# Fitting a minibinder to ADP-ribose pyrophosphatase

The surface our binder covers on bacterial ADP-ribose pyrophosphatase is a mixed one. Strands and a nearby helix supply a hydrophobic patch, while adjoining loops carry asparagines and acidic side chains. The 63-residue binder meets this surface mainly with the first of its two helices.

The target sequence: MNRPKVGIGVIIQNDNNEILIGKRKGSHSPFYSIPGGHLENGETFEEAAIKEVYEETGLKIKNPKVICVTNNLRTYIKENKHYVSINLFTNDYEGKLEVKEVDKCESWEWHSLTKIPKPHFDASEFAIHCFIKNQFYISGQK

The starting binder: MSLFDSGIGSRAFLLFRMRNRLRRIFREYLEAREEGKLTREVARQFAERFAKAARYYLEKLAQ

A model of the two together, with the target as the first chain:
């Protein structure tokens, strides 16, 4: 019997108050999502966020802060994959933005909070929703 | 402003965002200096970025 896993989502905001969103390829095409990944054994949430963002985008984020926890029930219903996500925020980063995982992601682009691209992964959309609503936790939706 | 209001729209979070933005600008300034790229014009551009960022956040905190 499978148990829920822990995911990491990272909201990165630039000087124009836009957030970083990627267009996915392969099994996740054509969905959009924020950077993120799995929490691995022994990682803090901050370590996981820094690692995943660098591996996917080339950016070296600093001072990421946990801003919400999401229970991703819609992804479980649709894909039989249940994640509880720890979602972090920062607007402090260095480096040149690039697509490092060319088989998984088509592009990384900055998007206005009022024009979030669609179609969007449910877990990523939920994290952005909590961010916009200024809420640490909103009950999971089915 | 309540000291226990730690939501992402709160004054505490605005201060956190401001500190991050100002640190980033200052770090870029120090890197330019270390690389010998700090002309008078470049230094002026950093000063303007710093002032603009500070004004944006301090004005929002004053609301």
């Amino acid at each position: 019997m499978n148990r829920p896993k822990v995911g990491i989502g990272v909201i990165i905001q630039n000087d124009n108050n836009e957030i970083l969103i990627g267009k996915r390829k392969g099994s996740h095409s054509p969905f959009y999502s924020i950077p993120g990944g799995h929490l691995e054994n022994g990682e803090t949430f901050e370590e996981a966020a820094i690692k995943e963002v660098y591996e996917e985008t080339g950016l070296k984020i600093k001072n990421p802060k946990v801003i919400c926890v999401t229970n991703n029930l819609r992804t479980y219903i649709k894909e039989n994959k249940h994640y509880v996500s720890i979602n972090l925020f920062t607007n402090d980063y260095e480096g040149k933005l690039e697509v490092k995982e060319v088989d998984k992601c088509e592009s990384w682009e900055w998007h206005s909070l009022t024009k979030i691209p669609k179609p969007h992964f449910d877990a990523s959309e939920f994290a952005i929703h909590c961010f916009i609503k200024n809420q640490f936790y909103i009950s999971g939706q089915k | 402003m309540s000291l226990f209001d730690s939501g992402i729209g709160s004054r505490a979070f605005l201060l956190f965002r401001m500190r991050n933005r100002l640190r980033r600008i200052f770090r870029e300034y120090l890197e330019a200096r270390e690389e010998g790229k700090l002309t008078r014009e470049v230094a002026r551009q950093f000063a303007e970025r710093f002032a603009k960022a500070a004004r944006y956040y301090l004005e929002k905190l004053a609301q």

Nothing here is measured in a lab: structures and outcomes alike are computed. Each trial mutates the best binder so far, called the incumbent, and is compared with it.

## 1. Position 27

Binder Arg27 forms salt bridges with the target's Asp92 and Glu94 and touches its Lys62. Is arginine 27 to glutamine expected to enhance or reduce affinity?

It is expected to reduce it, and the variant cannot be placed reliably. Glutamine is polar but neutral, so the acidic loop probably needs the positive charge.

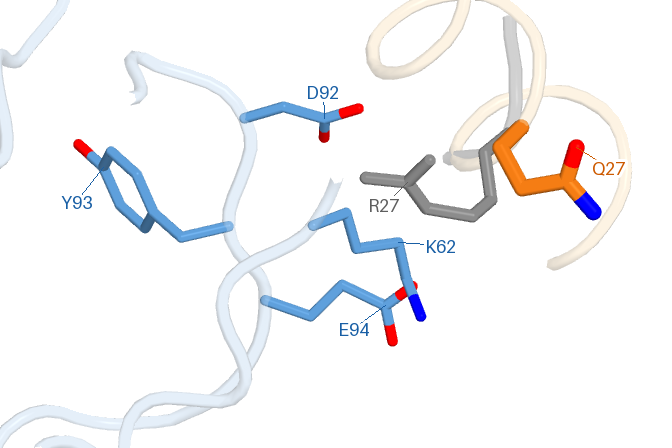
Arginine 27 to glutamine, overlaid on the incumbent's pose, with the old side chain gray, the new one orange and target Lys62, Asp92, Tyr93 and Glu94 blue. In every panel, a dashed line is a polar contact in that particular model; the text counts only contacts that most of the models share.

## 2. Positions 21, 24 and 31

Binder Arg21 and Arg24 pair with target Asp15, while binder Glu31 sits near the like-charged target Glu94. Might arginine 21 to histidine, arginine 24 to valine and glutamate 31 to tyrosine make binding poorer?

Yes, poorer binding is expected, with no dependable pose. Losing the attraction to Asp15 may outweigh any relief from repulsion, though the mutations cannot be judged separately.

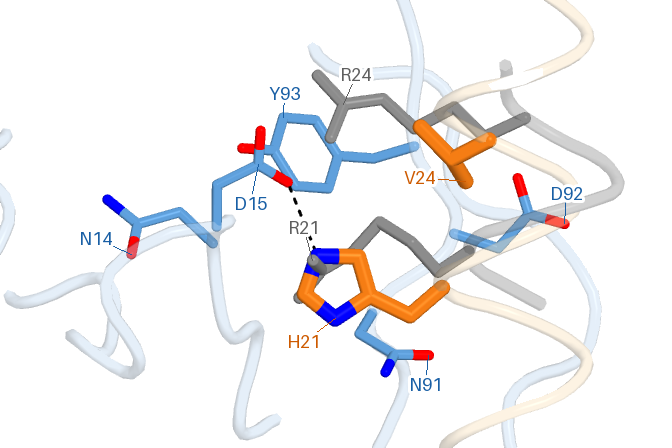
Arginine 21 to histidine and arginine 24 to valine, near target Asp15, Asn91 and Asp92.

## 3. Positions 13, 16 and 27

Binder Phe13 and Phe16 together cover target Lys65, Ile67 and Phe89, and binder Arg27 holds the acidic loop. Are phenylalanine 13 to tyrosine, phenylalanine 16 to aspartate and arginine 27 to leucine predicted to strengthen or weaken binding?

They are predicted to weaken it, leaving the pose uncertain. Polar groups on the hydrophobic patch and the lost salt bridges are both plausible causes.

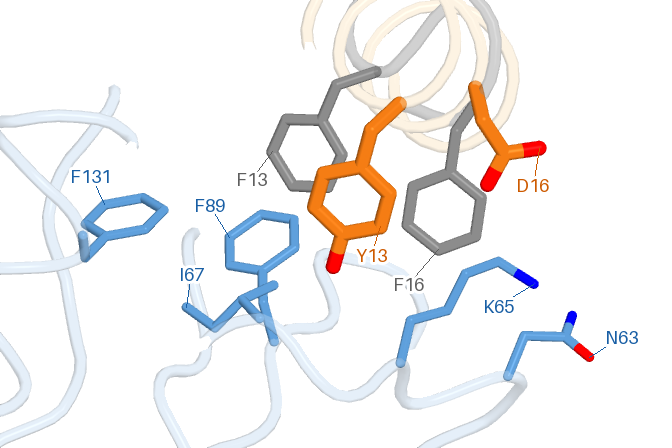
Phenylalanine 13 to tyrosine and phenylalanine 16 to aspartate, near target Lys65, Ile67 and Phe89.

## 4. Positions 8, 21 and 24

Suppose we change isoleucine 8 to proline, arginine 21 to methionine and arginine 24 to methionine. The isoleucine, in a loop, touches target Ile67, Phe131 and Asn134, and the arginines pair with target Asp15. What happens to binding?

Little change is predicted, so the starting design stays. Proline trades target Phe131 for Gln135, Met21 lies against target Asn14, Asp15 and Asn91, and Met24 against target Asp92 and Tyr93. This packing may offset the missing salt bridges.

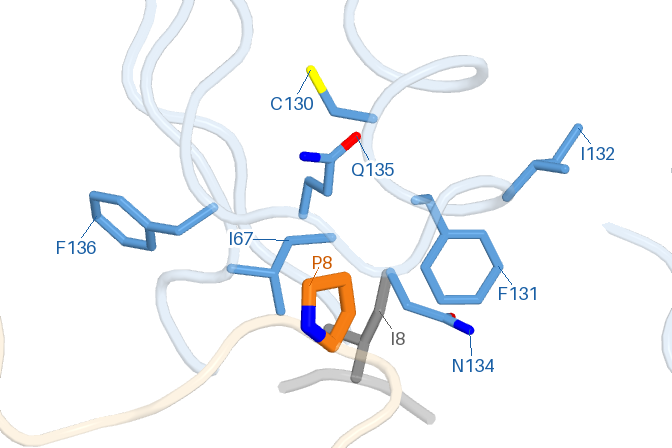
Isoleucine 8 to proline, near target Ile67, Phe131, Asn134 and Gln135.

## 5. Position 16

Binder Phe16 rests on target Lys65 and Phe89. Should phenylalanine 16 to valine raise or lower affinity?

Lower affinity is expected, and no trustworthy pose emerges. Valine is hydrophobic too, but probably too short to span the surface the ring covers.

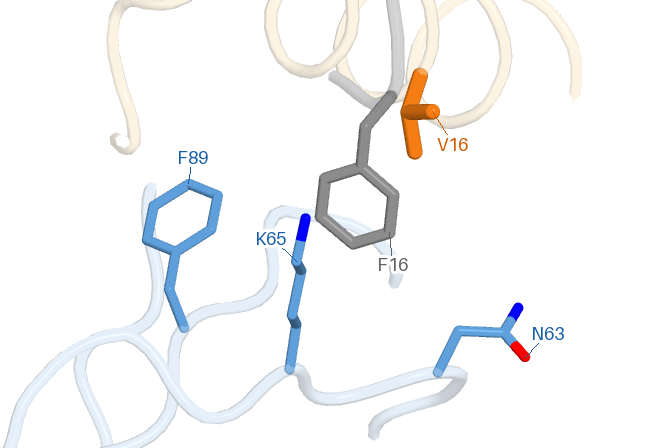
Phenylalanine 16 to valine, with target Asn63, Lys65 and Phe89.

## 6. Position 20

Binder Asn20, in the first helix, hydrogen-bonds to target Asn91 and touches Asp92 beside it. Might asparagine 20 to glycine be expected to impair binding?

No, predicted binding improves, and this variant becomes the incumbent. Glycine hardly grazes those residues, but binder Arg21 gains a backbone hydrogen bond to Asn91 and binder Arg23 a salt bridge with Asp92, while some other contacts lapse. Removing the side chain may let the helix settle closer.

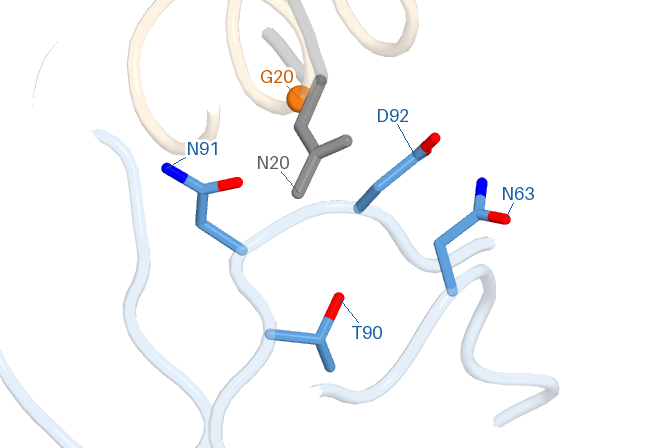
Asparagine 20 to glycine, with target Thr90, Asn91 and Asp92.

## 7. Position 56

Tyr56, on the binder's second helix, only brushes target Asn17. Is tyrosine 56 to asparagine predicted to strengthen or weaken binding?

It is predicted to weaken it. The asparagine finds no lasting contact, and binder Arg21 loses hydrogen bonds to target Asp15 and Asn91. The ring may help indirectly by positioning its neighbors.

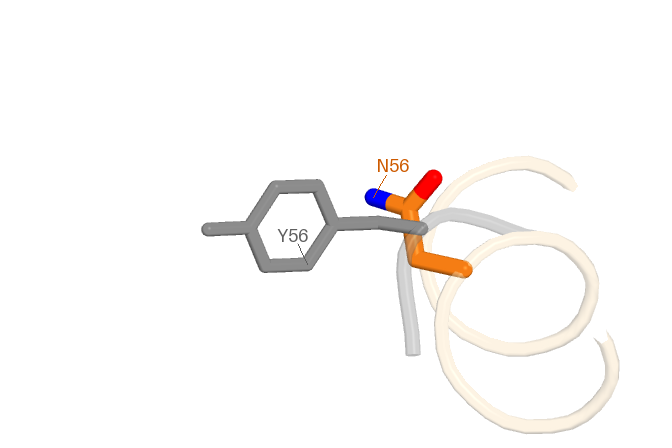
Tyrosine 56 to asparagine, with the old binder overlaid on the new pose and no target residue close enough to draw.

## 8. Positions 23, 24, 27 and 49

Consider arginine 23 to leucine, arginine 24 to methionine, arginine 27 to glutamate and arginine 49 to leucine. Between them, these arginines form salt bridges with target Asp15, Asp92 and Glu94. How would binding respond?

It is predicted to weaken greatly, with no reliable placement. The likely reason is that so much positive charge disappears while a new carboxylate faces an acidic loop.

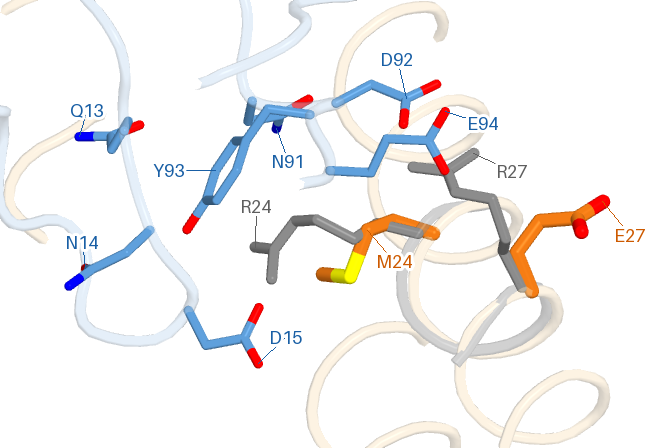
Arginine 24 to methionine and arginine 27 to glutamate, overlaid on the incumbent's pose near target Asp15, Asp92 and Glu94.

## 9. Position 16

In the incumbent, Phe16 contacts target Asn63, Lys65 and Phe89. Is phenylalanine 16 to tryptophan expected to enhance or reduce affinity?

A reduction is expected. Tryptophan touches the same residues, and the binder's second helix even gains contacts with target Asn17 and Asn91, so the contacts do not explain the loss.

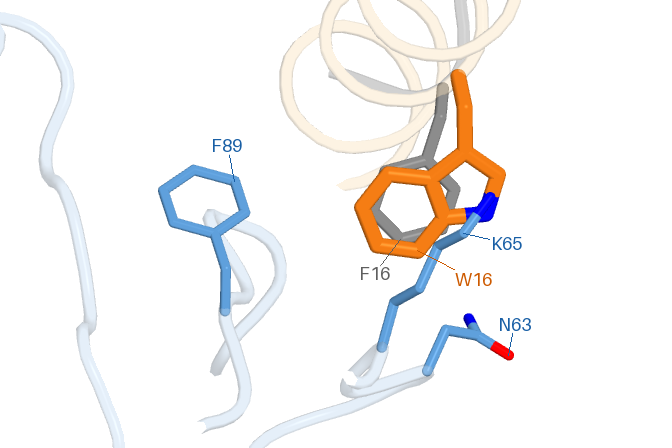
Phenylalanine 16 to tryptophan, with target Asn63, Lys65 and Phe89.

## 10. Position 8

Binder Ile8 currently has no consistent contact with the target. Might isoleucine 8 to valine give poorer binding?

No, predicted binding is similar, and the incumbent stays. Valine is equally unengaged, so the missing carbon presumably matters little in this pose.

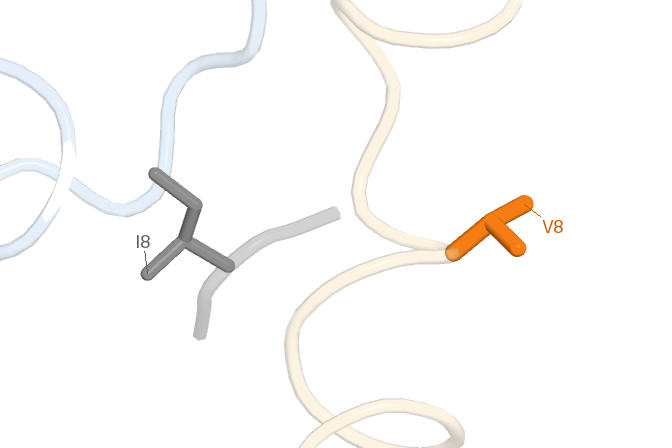
Isoleucine 8 to valine, with the old binder overlaid on the new pose and no target residue near enough to show.

## 11. Position 24

Binder Arg24 pairs with the target's Asp15, hydrogen-bonds to its Asn91 backbone and leans on its Tyr93. Is arginine 24 to alanine predicted to strengthen or weaken binding?

Weaker binding is predicted. Alanine reaches only target Asp92, and binder Phe16 loses touch with target Phe89. A methyl group probably replaces neither the charge nor the reach of arginine.

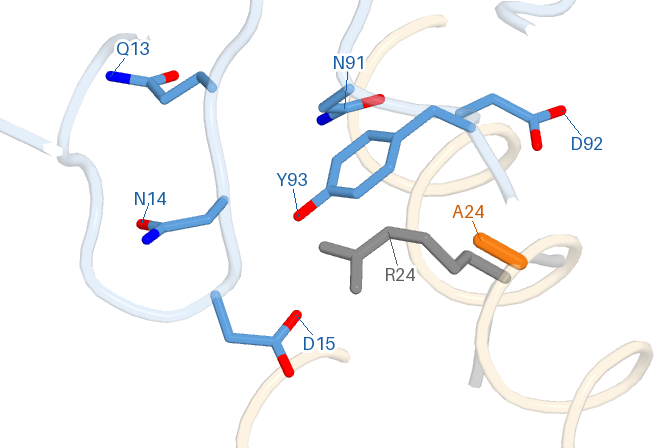
Arginine 24 to alanine, with target Asp15, Asn91, Asp92 and Tyr93.

## 12. Position 31

Binder Glu31 still lies near the negative charge of target Glu94. Suppose glutamate 31 to methionine is introduced: what happens to binding?

The prediction hardly moves, and the mutation is not kept. Methionine removes the like-charge pairing but makes no stable contact itself, suggesting that the repulsion is mild.

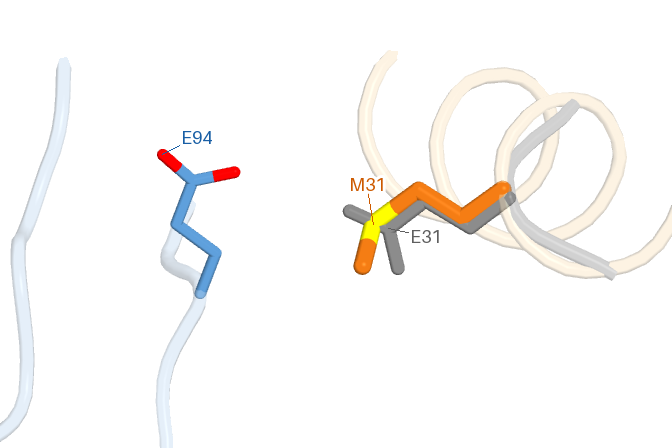
Glutamate 31 to methionine, with target Glu94.

## 13. Position 17

Binder Arg17 lies against target Phe89 and makes a backbone hydrogen bond to target Asn91. Is arginine 17 to glutamine expected to enhance or reduce affinity?

It is expected to enhance it, giving a new incumbent. Glutamine keeps the same contacts, which leaves the gain unexplained. Perhaps a smaller, neutral side chain is easier to bury beside the phenylalanine.

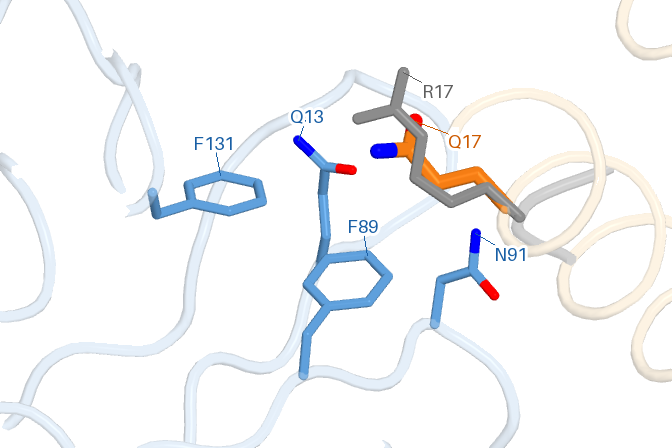
Arginine 17 to glutamine, with target Gln13, Phe89, Asn91 and Phe131.

## 14. Position 20

Binder Gly20 only skims target Asn91 and Asp92. Might glycine 20 to asparagine, restoring the original residue, make binding poorer?

Yes, poorer binding is expected. Asparagine recovers its hydrogen bond to Asn91, but binder Arg21 loses its backbone bond to that residue. This mirrors trial 6 and suggests that close backbone approach is worth more than the side-chain bond.

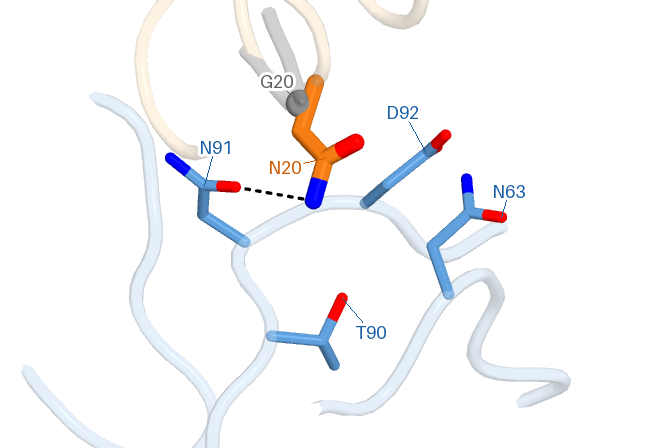
Glycine 20 to asparagine, with target Thr90, Asn91 and Asp92.

## 15. Positions 11, 16 and 24

Binder Arg11 has no regular target partner, Phe16 covers target Lys65 and Phe89, and Arg24 engages target Asp15 and Asn91 through Tyr93. Are arginine 11 to proline, phenylalanine 16 to tryptophan and arginine 24 to methionine predicted to strengthen or weaken binding?

They are predicted to strengthen it, and all three carry forward. Proline stays clear of the target, tryptophan keeps the old ring's partners, and methionine lies across Asp15, Asp92 and Tyr93. Binder Ile25 now reaches Asp15 too. Since tryptophan alone is unfavorable in trial 9, either its effect depends on context or the other mutations outweigh it.

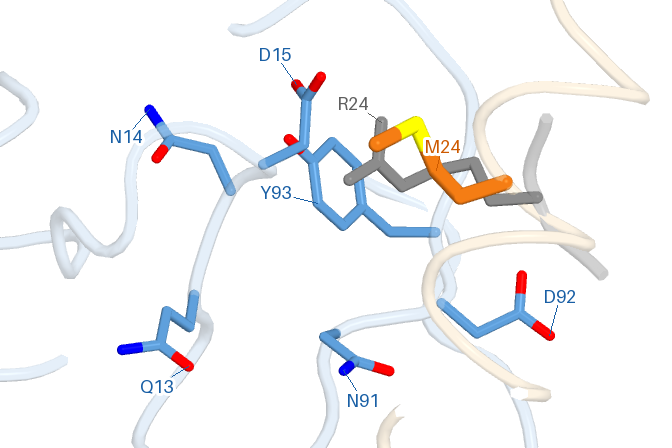
Arginine 24 to methionine, with target Asp15, Asp92 and Tyr93.

## 16. Position 8

Binder Ile8 now nestles against target Ile67, Phe131 and Asn134. What would isoleucine 8 to valine do to binding in this setting?

It is predicted to weaken it. Valine reaches the same residues but may fill the space less well. Set beside trial 10, this suggests that the extra carbon matters when the loop is seated on the target.

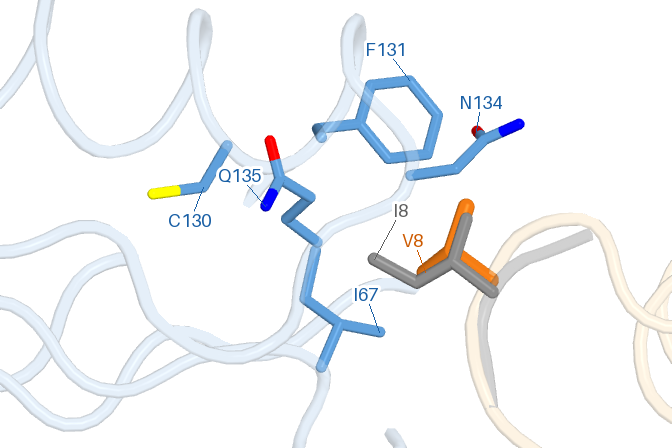
Isoleucine 8 to valine, with target Ile67, Phe131 and Asn134.

## 17. Positions 21, 25, 40 and 54

Take arginine 21 to methionine, isoleucine 25 to leucine, arginine 40 to proline and alanine 54 to arginine. Arg21 hydrogen-bonds to target Gln13, Asn14, Asn17 and Asn91 and, like Ile25, touches target Asp15. The other two, in the second helix, make no persistent target contact. Is affinity expected to rise or fall?

It is expected to rise, and the variant becomes the incumbent. Met21 fits against Asn14, Asp15 and Asn91, keeping the backbone bond to Asn91, and Leu25 touches Asp15. Pro40 and Arg54 remain off the interface. Better packing or a change in the binder's own fold could be responsible, and no single mutation can take the credit.

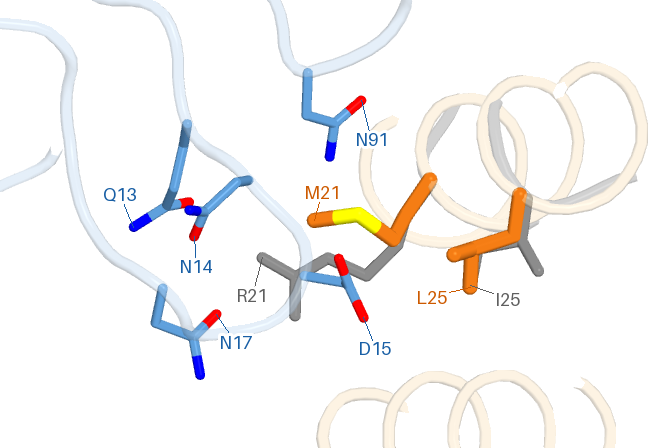
Arginine 21 to methionine and isoleucine 25 to leucine, with target Asn14, Asp15 and Asn91.

## 18. Positions 8, 20 and 56

Binder Ile8 sits on the hydrophobic patch, Gly20 grazes target Asn91 and Asp92, and Tyr56 meets target Asn17. Might isoleucine 8 to tyrosine, glycine 20 to tyrosine and tyrosine 56 to histidine give poorer binding?

Yes, far poorer binding is expected, without a credible pose. A bulky ring at position 20, where even asparagine is disfavored, is a likely cause, though the others may contribute.

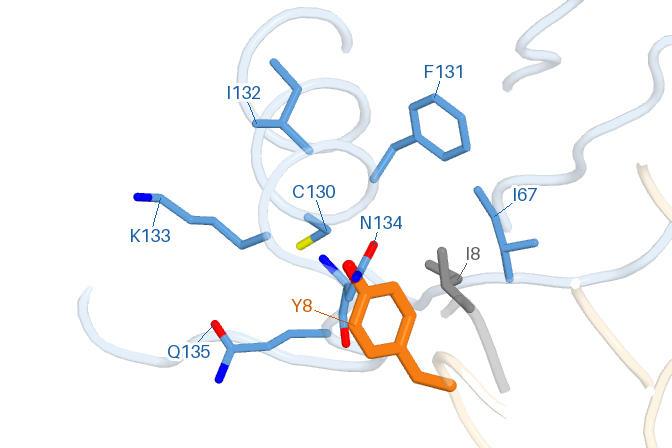
Isoleucine 8 to tyrosine, overlaid on the incumbent's pose near target Ile67, Phe131 and Asn134.

## 19. Positions 16, 21, 24 and 25

Binder Trp16 covers target Lys65 and Phe89, Met21 and Leu25 touch target Asp15, and Met24 rests on target Asp92 and Tyr93. Are tryptophan 16 to asparagine, methionine 21 to glutamate, methionine 24 to tyrosine and leucine 25 to lysine predicted to strengthen or weaken binding?

They are predicted to weaken it sharply, and the pose is unresolved. The set probably strips away too much nonpolar surface while putting a negative charge beside Asp15.

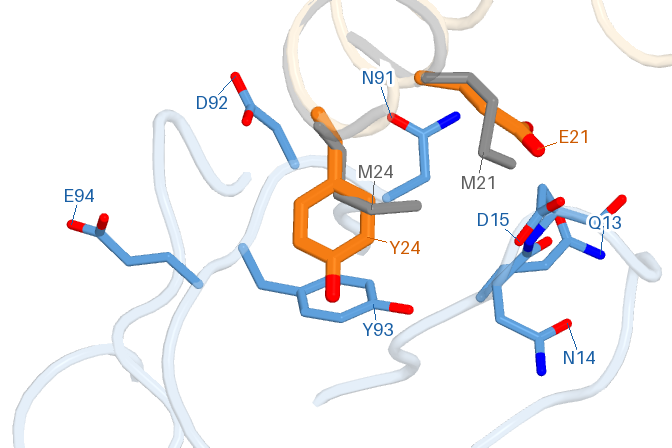
Methionine 21 to glutamate and methionine 24 to tyrosine, overlaid on the incumbent's pose near target Asp15, Asp92 and Tyr93.

## What this target wants from a binder

The best design comes from trial 17 and is predicted to bind far better than the start. It carries the mutations of trials 6, 13, 15 and 17: MSLFDSGIGSPAFLLWQMRGMLRMLFREYLEAREEGKLTPEVARQFAERFAKARRYYLEKLAQ

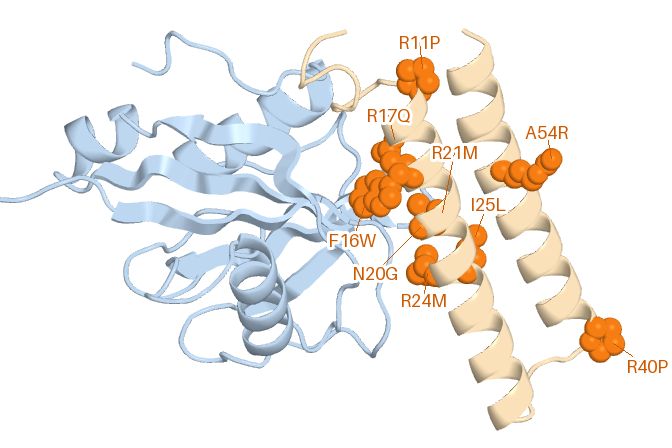
The final complex, with the target pale blue, the binder pale orange and side chains that differ from the start as orange spheres.

The predictions favor substantial hydrophobic side chains over the target's Lys65, Ile67, Phe89 and Phe131: binder Ile8, Phe13 and an aromatic ring at 16, although Phe13 is never tested alone. Next to them, they favor glutamine over arginine at 17 and glycine at 20, which seems to let the helix backbone approach target Asn91.

At the acidic loops, they favor keeping binder Arg27 against target Asp92 and Glu94. Binder Arg23 and Arg49 add salt bridges to target Asp92 and Asp15, respectively, and binder Tyr56 is worth retaining beside target Asn17. Yet not every position facing an acid needs a charge: the best design has long, neutral side chains at 21, 24 and 25, each adopted alongside other mutations.

The predictions argue against shrinking position 16, 24 or 56 to a small residue, trimming Ile8 when it is engaged, adding bulk at 20 or neutralizing Arg27. They also disfavor every tested combination that brings a new acidic side chain to this already acidic surface.